The binder covered a largely helical surface of a bacterial MerR regulatory family protein, where a hydrophobic patch lay between a group of arginines and a loop.

Target sequence: MQISELARRAGVSVHALRHYERLGLLVPLRQANGYRDYPETARREAVFIAMSRQLGFALREIAPRLARFRAGSLRVQDMAEALQQRATALQSQMDALEAQKQRVLDHRAWLLERSQKPTRTGSEAAGTPSARNAAAWPRPRPSGAEQQADCIQPRKPR

Starting minibinder, 90 residues: MEERSFESAIVMAIWAFLLYINVANRLKKKAKSEEERERNRREFRELEKEFESWIREFEEKYGKSNNPKVKRGIRVLKELLEEFRELMRR

Backbone model:
């Protein structure tokens, strides 16, 4: 089947399928007429890759499991263990981000308290240049972190 | 809120169907005796019933959902069940 038909049947974008192909995860049959032609087994492989991505696996983590999937030797228990390992890894990332947030808030509170207190009584002639140094705050993470935050947000609409 | 939990459950069901279909196909190709083929037929019939039961449960709980991920997931499950039936028919 052509790549557009595979995309439709697998429920994934053509862009994603081309990315999987570039990484060697999908192998087209290119021999007749120069067209990319995919075997029927490619649908199950594309669905497997796409579902594993939705569960948060990186493509590098999927590749060795895809080989076992093709051989018919990947068991449900193997994937359950992989999901538990992934959940544990995600929890560690959440804990680290929470700790980082708390450090930032603590630093902010420390700076605010110091800006309300006078410096040493003898420092009158130099003015108060230290207030200008507060701009050294760490920058927020890029938009990729916002997608993780959406995964942990409550979804109970009122 | 229940739909978000359901989205995860349907992804897991699709994964399980994929794994069972591939194992079943391997067992069918490996069978060399009639005893093995008959054992496979019994196990595959039980798998088919499990697939049907999961799809029925998803349809009962969420068949009227307007969430496109839910609709697509149920469709994929039904397509995998039909693929399984075709593999077993031979």
């Amino acid at each position: 089947m052509q790549i557009s038909e595979l995309a439709r049947r697998a429920g994934v974008s053509v862009h994603a399928l081309r990315h999987y192909e570039r990484l060697g995860l999908l192998v087209p049959l290119r021999q007749a007429n120069g067209y990319r032609d995919y075997p029927e087994t490619a649908r199950r492989e594309a669905v497997f890759i796409a579902m594993s991505r939705q569960l948060g696996f990186a493509l590098r983590e999927i590749a060795p499991r895809l080989a076992r999937f093709r051989a018919g030797s990947l068991r449900v228990q193997d994937m359950a263990e992989a999901l538990q390992q992934r959940a544990t890894a995600l929890q560690s990332q959440m804990d680290a981000l929470e700790a980082q947030k708390q450090r930032v808030l603590d630093h902010r509170a420390w700076l605010l308290e110091r800006s309300q207190k006078p410096t040493r009584t003898g420092s009158e002639a130099a003015g108060t240049p230290s207030a200008r140094n507060a701009a050294a705050w760490p920058r927020p993470r890029p938009s990729g972190a916002e997608q993780q935050a959406d995964c942990i947000q409550p979804r109970k609409p009122r | 809120m229940e739909e978000r939990s359901f989205e995860s459950a349907i992804v897991m069901a699709i994964w399980a169907f994929l794994l069972y279909i591939n194992v079943a196909n391997r067992l069918k190709k490996k069978a060399k005796s009639e005893e093995e083929r008959e054992r496979n037929r019994r196990e595959f019939r039980e798998l088919e019933k499990e697939f049907e039961s999961w799809i029925r449960e998803f349809e009962e709980k969420y068949g009227k959902s307007n969430n496109p991920k839910v609709k697509r997931g149920i469709r994929v499950l039904k397509e995998l069940l039909e693929e399984f039936r075709e593999l077993m028919r031979r």

All structures and binding effects described here were predicted by computation, not measured.

Helix 1 of the binder laid V11, I14, W15, L18 and L19 across the patch, which included target F48, M51, L55, F69 and M79. Helix 3 brought E79 and E83 up to the arginines. Each mutant was made from, and compared with, the best design so far, called the reference.

## Mutant 1: N22→F and V23→Y

On helix 1, binder N22 hydrogen-bonded to target R44 and the F69 backbone, while binder V23 grazed target G72 and L74. Taken alone, this mutant was predicted to bind less tightly than the reference. It could not be placed reliably on the target. Phenylalanine cannot make asparagine's side-chain hydrogen bonds, a plausible cost, although the tyrosine may also have contributed.

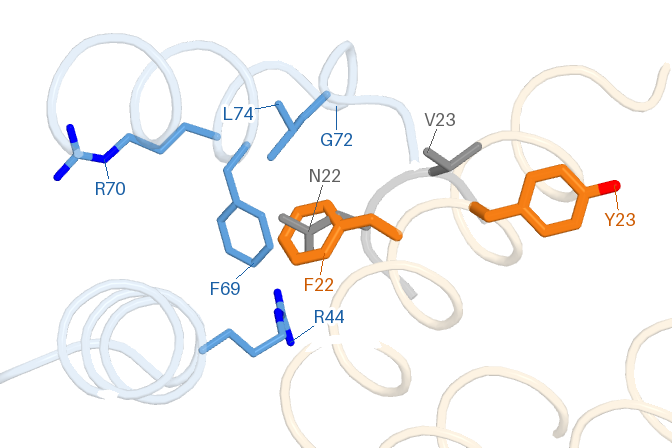
N22→F and V23→Y near target R44, F69, G72 and L74, with old side chains gray, new ones orange and target residues blue. Dashes in these pictures mark polar contacts in a single prediction; the description keeps to bonds found in a majority of the models.

## Mutant 2: K64→R

Binder K64 sat in a loop, without lasting target contact. Next to the reference, K64→R was predicted to bind about equally well, and it was not kept. Its pose was uncertain, but preserving a charge away from the interface would be expected to matter little.

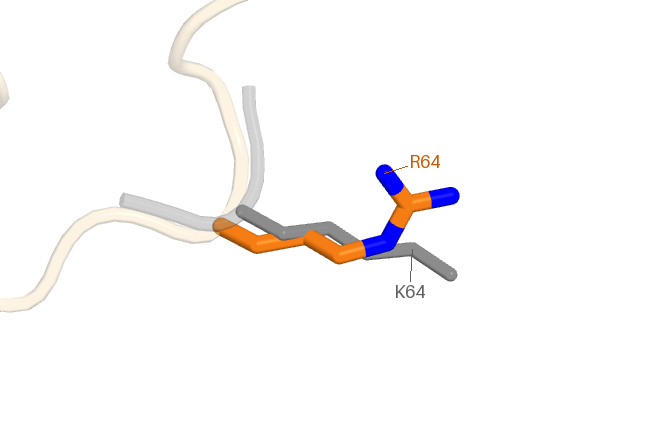
K64→R, with no target residue near enough to draw.

## Mutant 3: S8→W

Binder S8, early in helix 1, had no consistent partner. Within the binder, S8→W left predicted affinity essentially unaltered, so the reference stayed. The tryptophan reached target L55, the pose shifted, and binder R75 gained a hydrogen bond to the target R8 backbone. Binder W15 and L19 lost contact with target F48 and F69, respectively, and binder N22 lost its bond to target R44. Gains and losses may have cancelled.

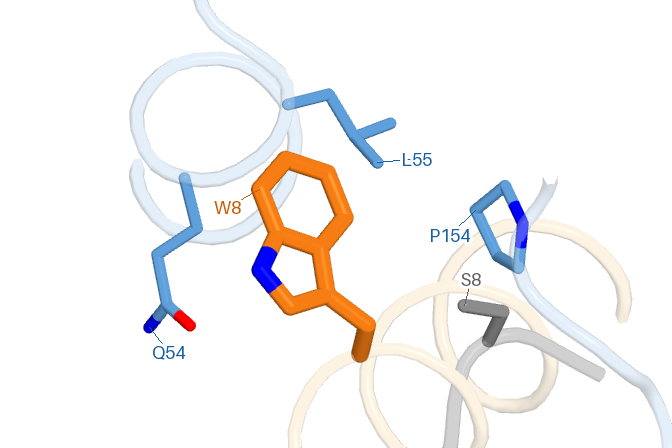
S8→W with target Q54, L55 and P154.

## Mutant 4: N22→D

Here binder N22, the hydrogen-bond partner of target R44 and F69, changed alone. Scoring of N22→D placed its predicted binding below the reference, and no dependable pose emerged. Aspartate might seem suited to a nearby arginine, but it cannot donate a hydrogen bond to a backbone carbonyl. The position probably needed a donor.

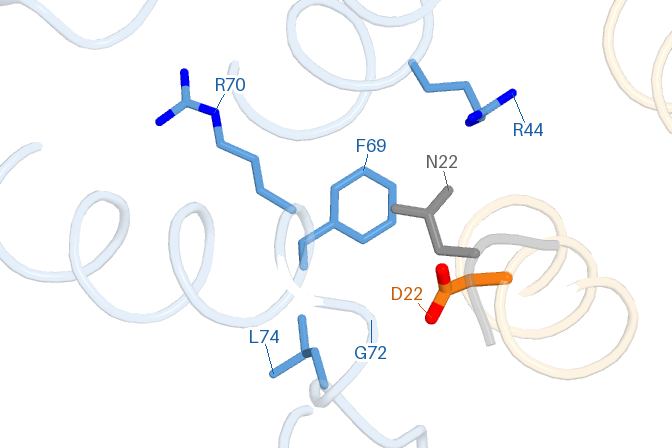
N22→D with target R44, F69 and R70.

## Mutant 5: E83→R and L87→F

On helix 3, binder E83 formed salt bridges with target R43 and R44, and binder L87 brushed the latter. The predicted outcome for engagement of the target was a loss. The binding geometry was unresolved. Putting a positive charge beside arginines likely caused repulsion, though the phenylalanine's effect was not separated.

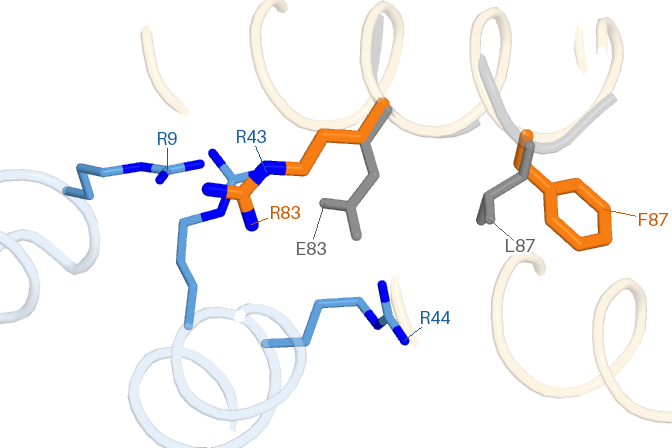
E83→R and L87→F, overlaid on the earlier design's pose, with target R9, R43 and R44.

## Mutant 6: V23→M and L87→Y

Both binder residues lay at the rim, V23 skimming target G72 and L74, and L87 skimming target R44. With these mutations introduced, predicted affinity held roughly steady, and neither was retained. Neither new side chain found a stable partner, suggesting that extra bulk there had little to bury. Binder N22 lost its bond to target R44 without evident cost.

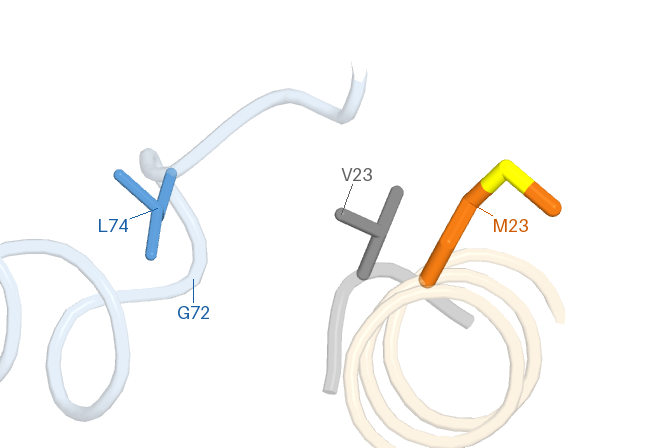
V23→M with target G72 and L74.

## Mutant 7: I21→G and V76→I

Binder I21, on helix 1, rested against target R44, while binder V76, on helix 3, just reached target V47. Taken alone, this mutant was predicted to bind far more tightly, and it became the reference.

G21 kept only slight contact with target R44, and I76 lightly touched target R9, A10, R43 and V47. Binder L18 gained a backbone hydrogen bond to target R44, and binder R75 bonded to the target R8 backbone despite their like charges. The helices may have settled more favorably, but neither mutation could be credited separately.

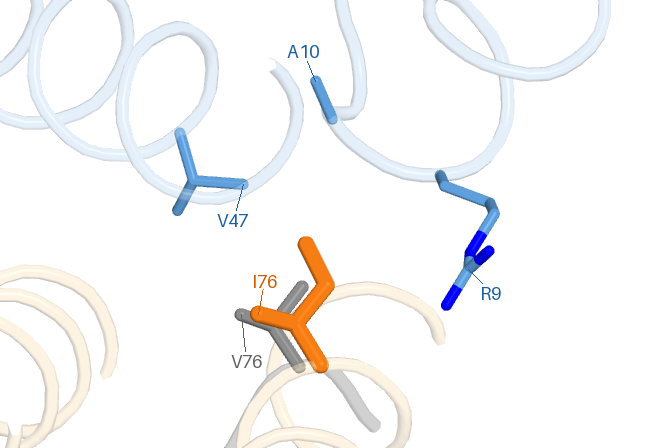
Binder V76→I with target R9, A10 and V47.

## Mutant 8: I14→F and L19→I

On helix 1, binder I14 contacted target M51, and binder L19 contacted target F69, L74, V76 and M79. Next to the reference, the mutant bound worse in the prediction. F14 added target V47, while I19 exchanged target F69 for target R75. Binder R26 gained a bond to the target G72 backbone, but binder M12 and W15 lost target L55 and F48, respectively. The altered shapes perhaps disturbed neighboring packing.

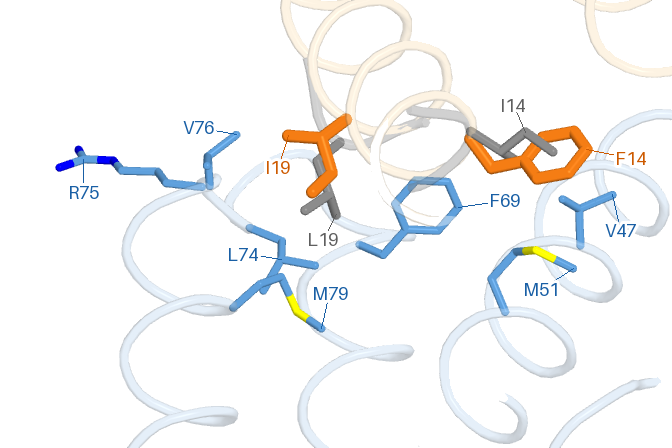
I14→F and L19→I with target V47, M51, F69, R75 and V76.

## Mutant 9: I76→L and L80→K

These helix 3 residues made glancing contacts, binder I76 with target R9, A10, R43 and V47, and binder L80 with target R43 and R44. Within the binder, the paired change greatly decreased predicted affinity. No trustworthy pose was found. Lysine may have been repelled by the arginines, or either mutation may have upset packing between the binder's helices.

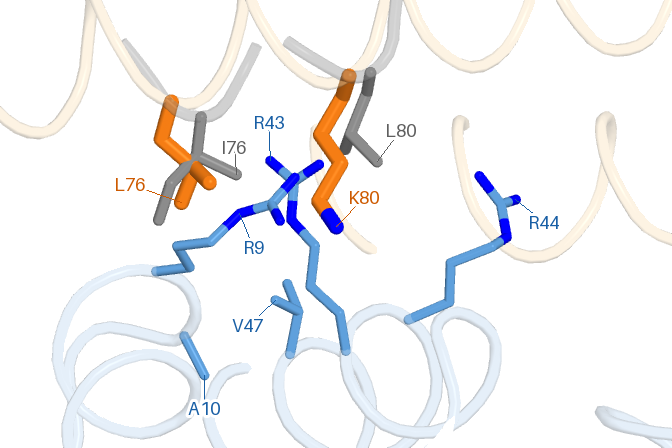
I76→L and L80→K, overlaid on the earlier design's pose, with target R9, R43, R44 and V47.

## Mutant 10: V11→K and R26→G

Toward opposite ends of helix 1, binder V11 nestled against target M51, Q54 and L55, and binder R26 lay against target G72. Scoring placed the mutant's predicted binding far below the reference, with its placement unclear. Forcing a charge into a hydrophobic contact was probably costly, and glycine both removed a side chain and may have loosened the helix.

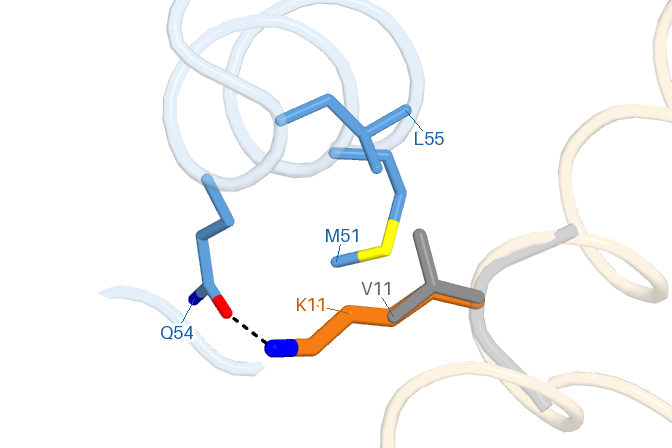
V11→K with target M51, Q54 and L55.

## Mutant 11: R26→M and E79→Y

Binder R26 contacted target G72, and binder E79 formed a salt bridge with target R43. The computed outcome for target engagement was a loss. M26 only grazed target A71 and G72, as Y79 did target R9 and R43, and binder R75 lost its bond to target R8. The missing salt bridge was a likely contributor, since tyrosine offers no complementary charge.

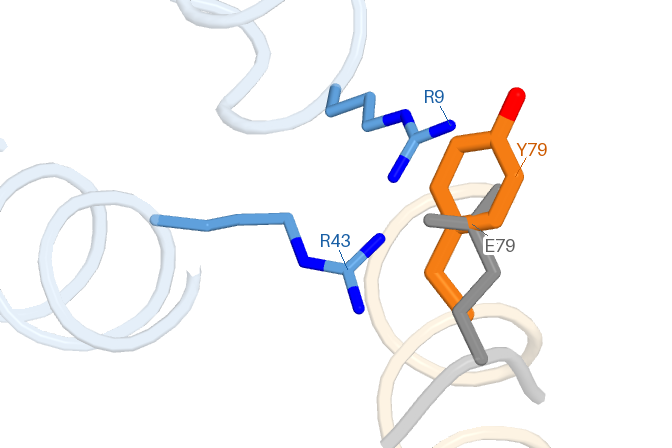
E79→Y with target R9 and R43.

## Mutant 12: W15→F

Binder W15 sat centrally among target F48, L55, F57, M79 and L83, and hydrogen-bonded to target S52. With W15→F introduced, predicted affinity fell. Phenylalanine touched target F48, M51, S52, L55 and M79, but no longer reached F57 or L83. Its smaller ring also lacks the indole NH, so lost reach and the lost hydrogen bond probably both mattered.

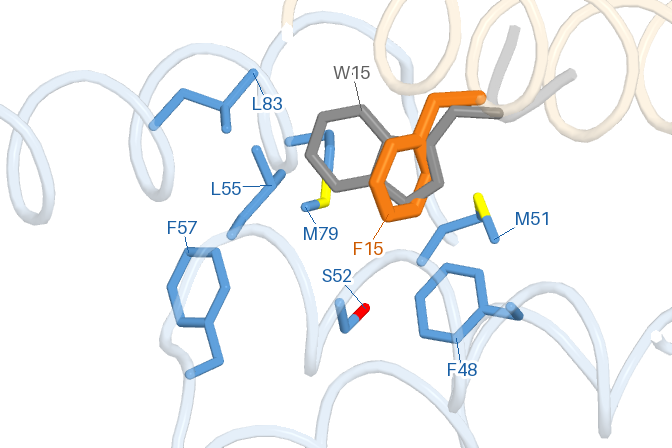
W15→F with target F48, S52, L55, F57, M79 and L83.

## Mutant 13: R75→F and E83→Q

On helix 3, binder R75 bonded to the target R8 backbone, and binder E83 paired with target R43 and R44. Each also lay near a like charge, target R8 and E40 respectively. Taken alone, the mutant was expected to bind far less tightly than the reference. Its pose remained undetermined. Any relief of repulsion was apparently outweighed by giving up the hydrogen bond and salt bridges.

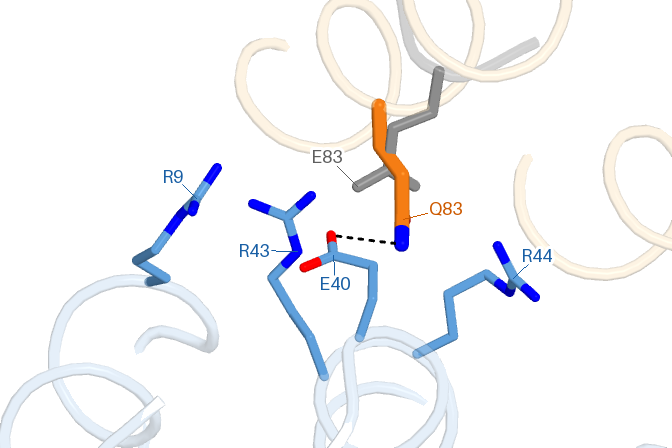
E83→Q with target R9, E40, R43 and R44.

## Mutant 14: L18→V

Binder L18, midway along helix 1, contacted target R44, V47, F48 and F69. Next to the reference, L18→V was predicted to bind better, and it was carried forward. Valine kept those packing partners, though not the backbone bond to target R44, and binder W15 gained target M51. The shorter side chain may have let the helix fit more snugly.

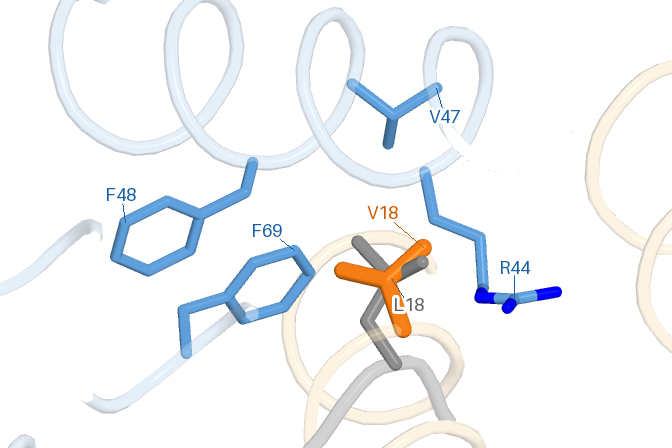
L18→V with target R44, V47, F48 and F69.

## Mutant 15: W15→F and V23→Y

Binder W15 filled the hydrophobic patch and bonded to target S52, while binder V23 brushed target G72 and L74. Within the binder, these mutations sharply decreased predicted affinity. F15 again lost that bond and target F57 and L83, and Y23 found no lasting contact. Binder V18 also lost target F48, and binder N22 its bond to target R44. The steeper fall than in mutant 12 could reflect the tyrosine or the smaller neighbor at binder position 18.

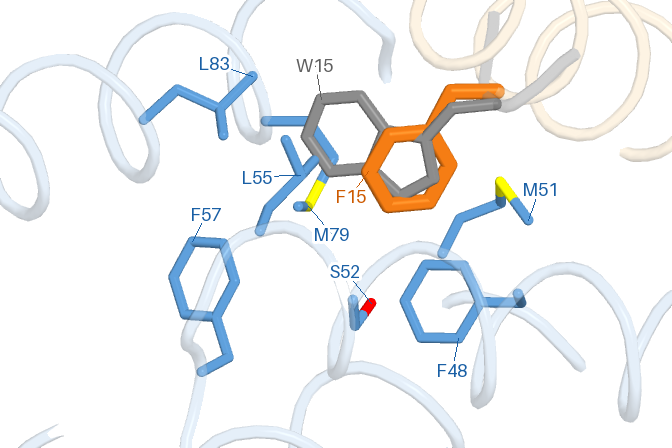
W15→F with target F48, M51, S52, F57 and L83.

## Mutant 16: L19→I and G21→I

Binder L19 touched target F48, F69, L74, V76 and M79, while binder G21 had no steady partner. Scoring placed this mutant's predicted binding above the reference, which it replaced. I19 contacted target F48, F69, R75 and V76, and both the restored I21 and binder E83 leaned against target R44. Covering that arginine's aliphatic stem may have helped. L19→I had also appeared in mutant 8, so its own effect remained unsettled.

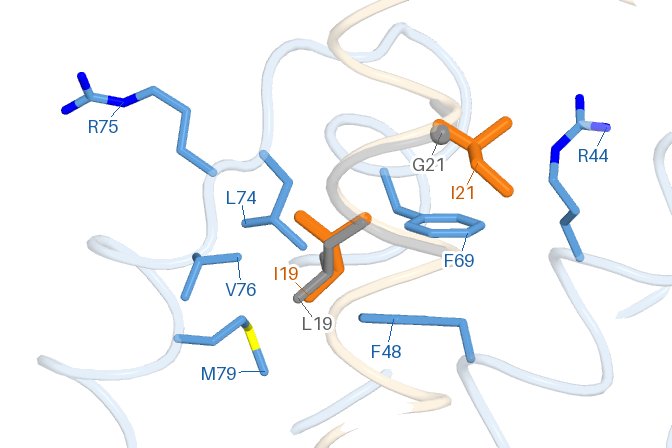
L19→I and G21→I with target R44, F48, F69, R75 and V76.

## Mutant 17: N22→S and V23→Y

Binder N22 still bonded to target R44 and the F69 backbone, and binder V23 now rested against target R75. The modelled outcome for target engagement was a loss. Serine kept the F69 bond but not the R44 bond, tyrosine still met target R75, and binder I19 added target L74. Serine was perhaps too short to bridge both partners. However, mutant 6 had tolerated losing the R44 bond, so tyrosine may have been responsible too.

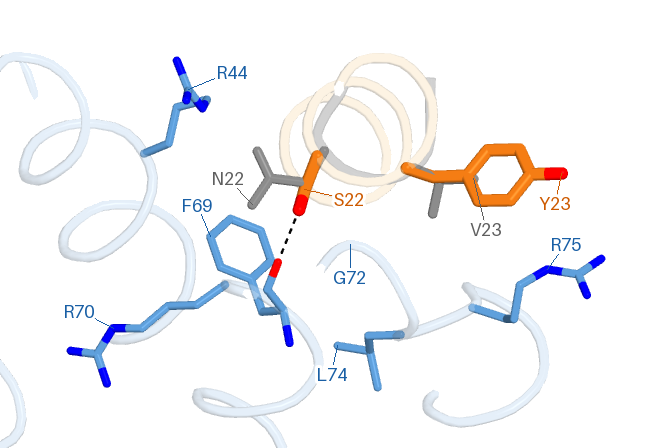
N22→S and V23→Y with target R44, F69, L74 and R75.

## What the target wanted

Mutant 16 was the best design overall, with predicted binding far better than at the start. It carried L18→V, L19→I and V76→I, while position 21 had returned to isoleucine.

Final sequence: MEERSFESAIVMAIWAFVIYINVANRLKKKAKSEEERERNRREFRELEKEFESWIREFEEKYGKSNNPKVKRGIRILKELLEEFRELMRR

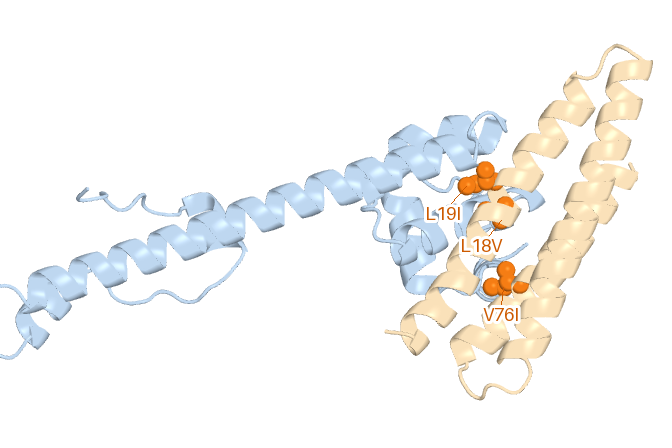
The final complex, with the target pale blue, the binder pale orange and side chains that differ from the start as orange spheres.

The predictions favored a hydrophobic face on binder helix 1, centered on W15, whose large ring spanned the patch and hydrogen-bonded to target S52. Around it they favored compact aliphatic side chains: binder V11, I14, V18, I19 and I21. Of these, only valine at 18 was shown to help in isolation. At the patch's edge, binder position 22 did best as asparagine, able to link target R44 with the F69 backbone.

On helix 3, the predictions favored acidic side chains at binder positions 79 and 83, facing target R43 and R44, along with binder R75 beside the target R8 backbone and aliphatic residues at 76 and 80. That evidence came from paired mutations and was less specific.

They disfavored shrinking W15 to phenylalanine or replacing N22 with aspartate. Paired mutations also argued against positive charges at binder positions 11, 80 and 83, removing either glutamate's charge, and aromatic rings at 14, 22 or 23. Added bulk at the rim brought no predicted benefit, and a new contact was worth little when established packing was lost along with it.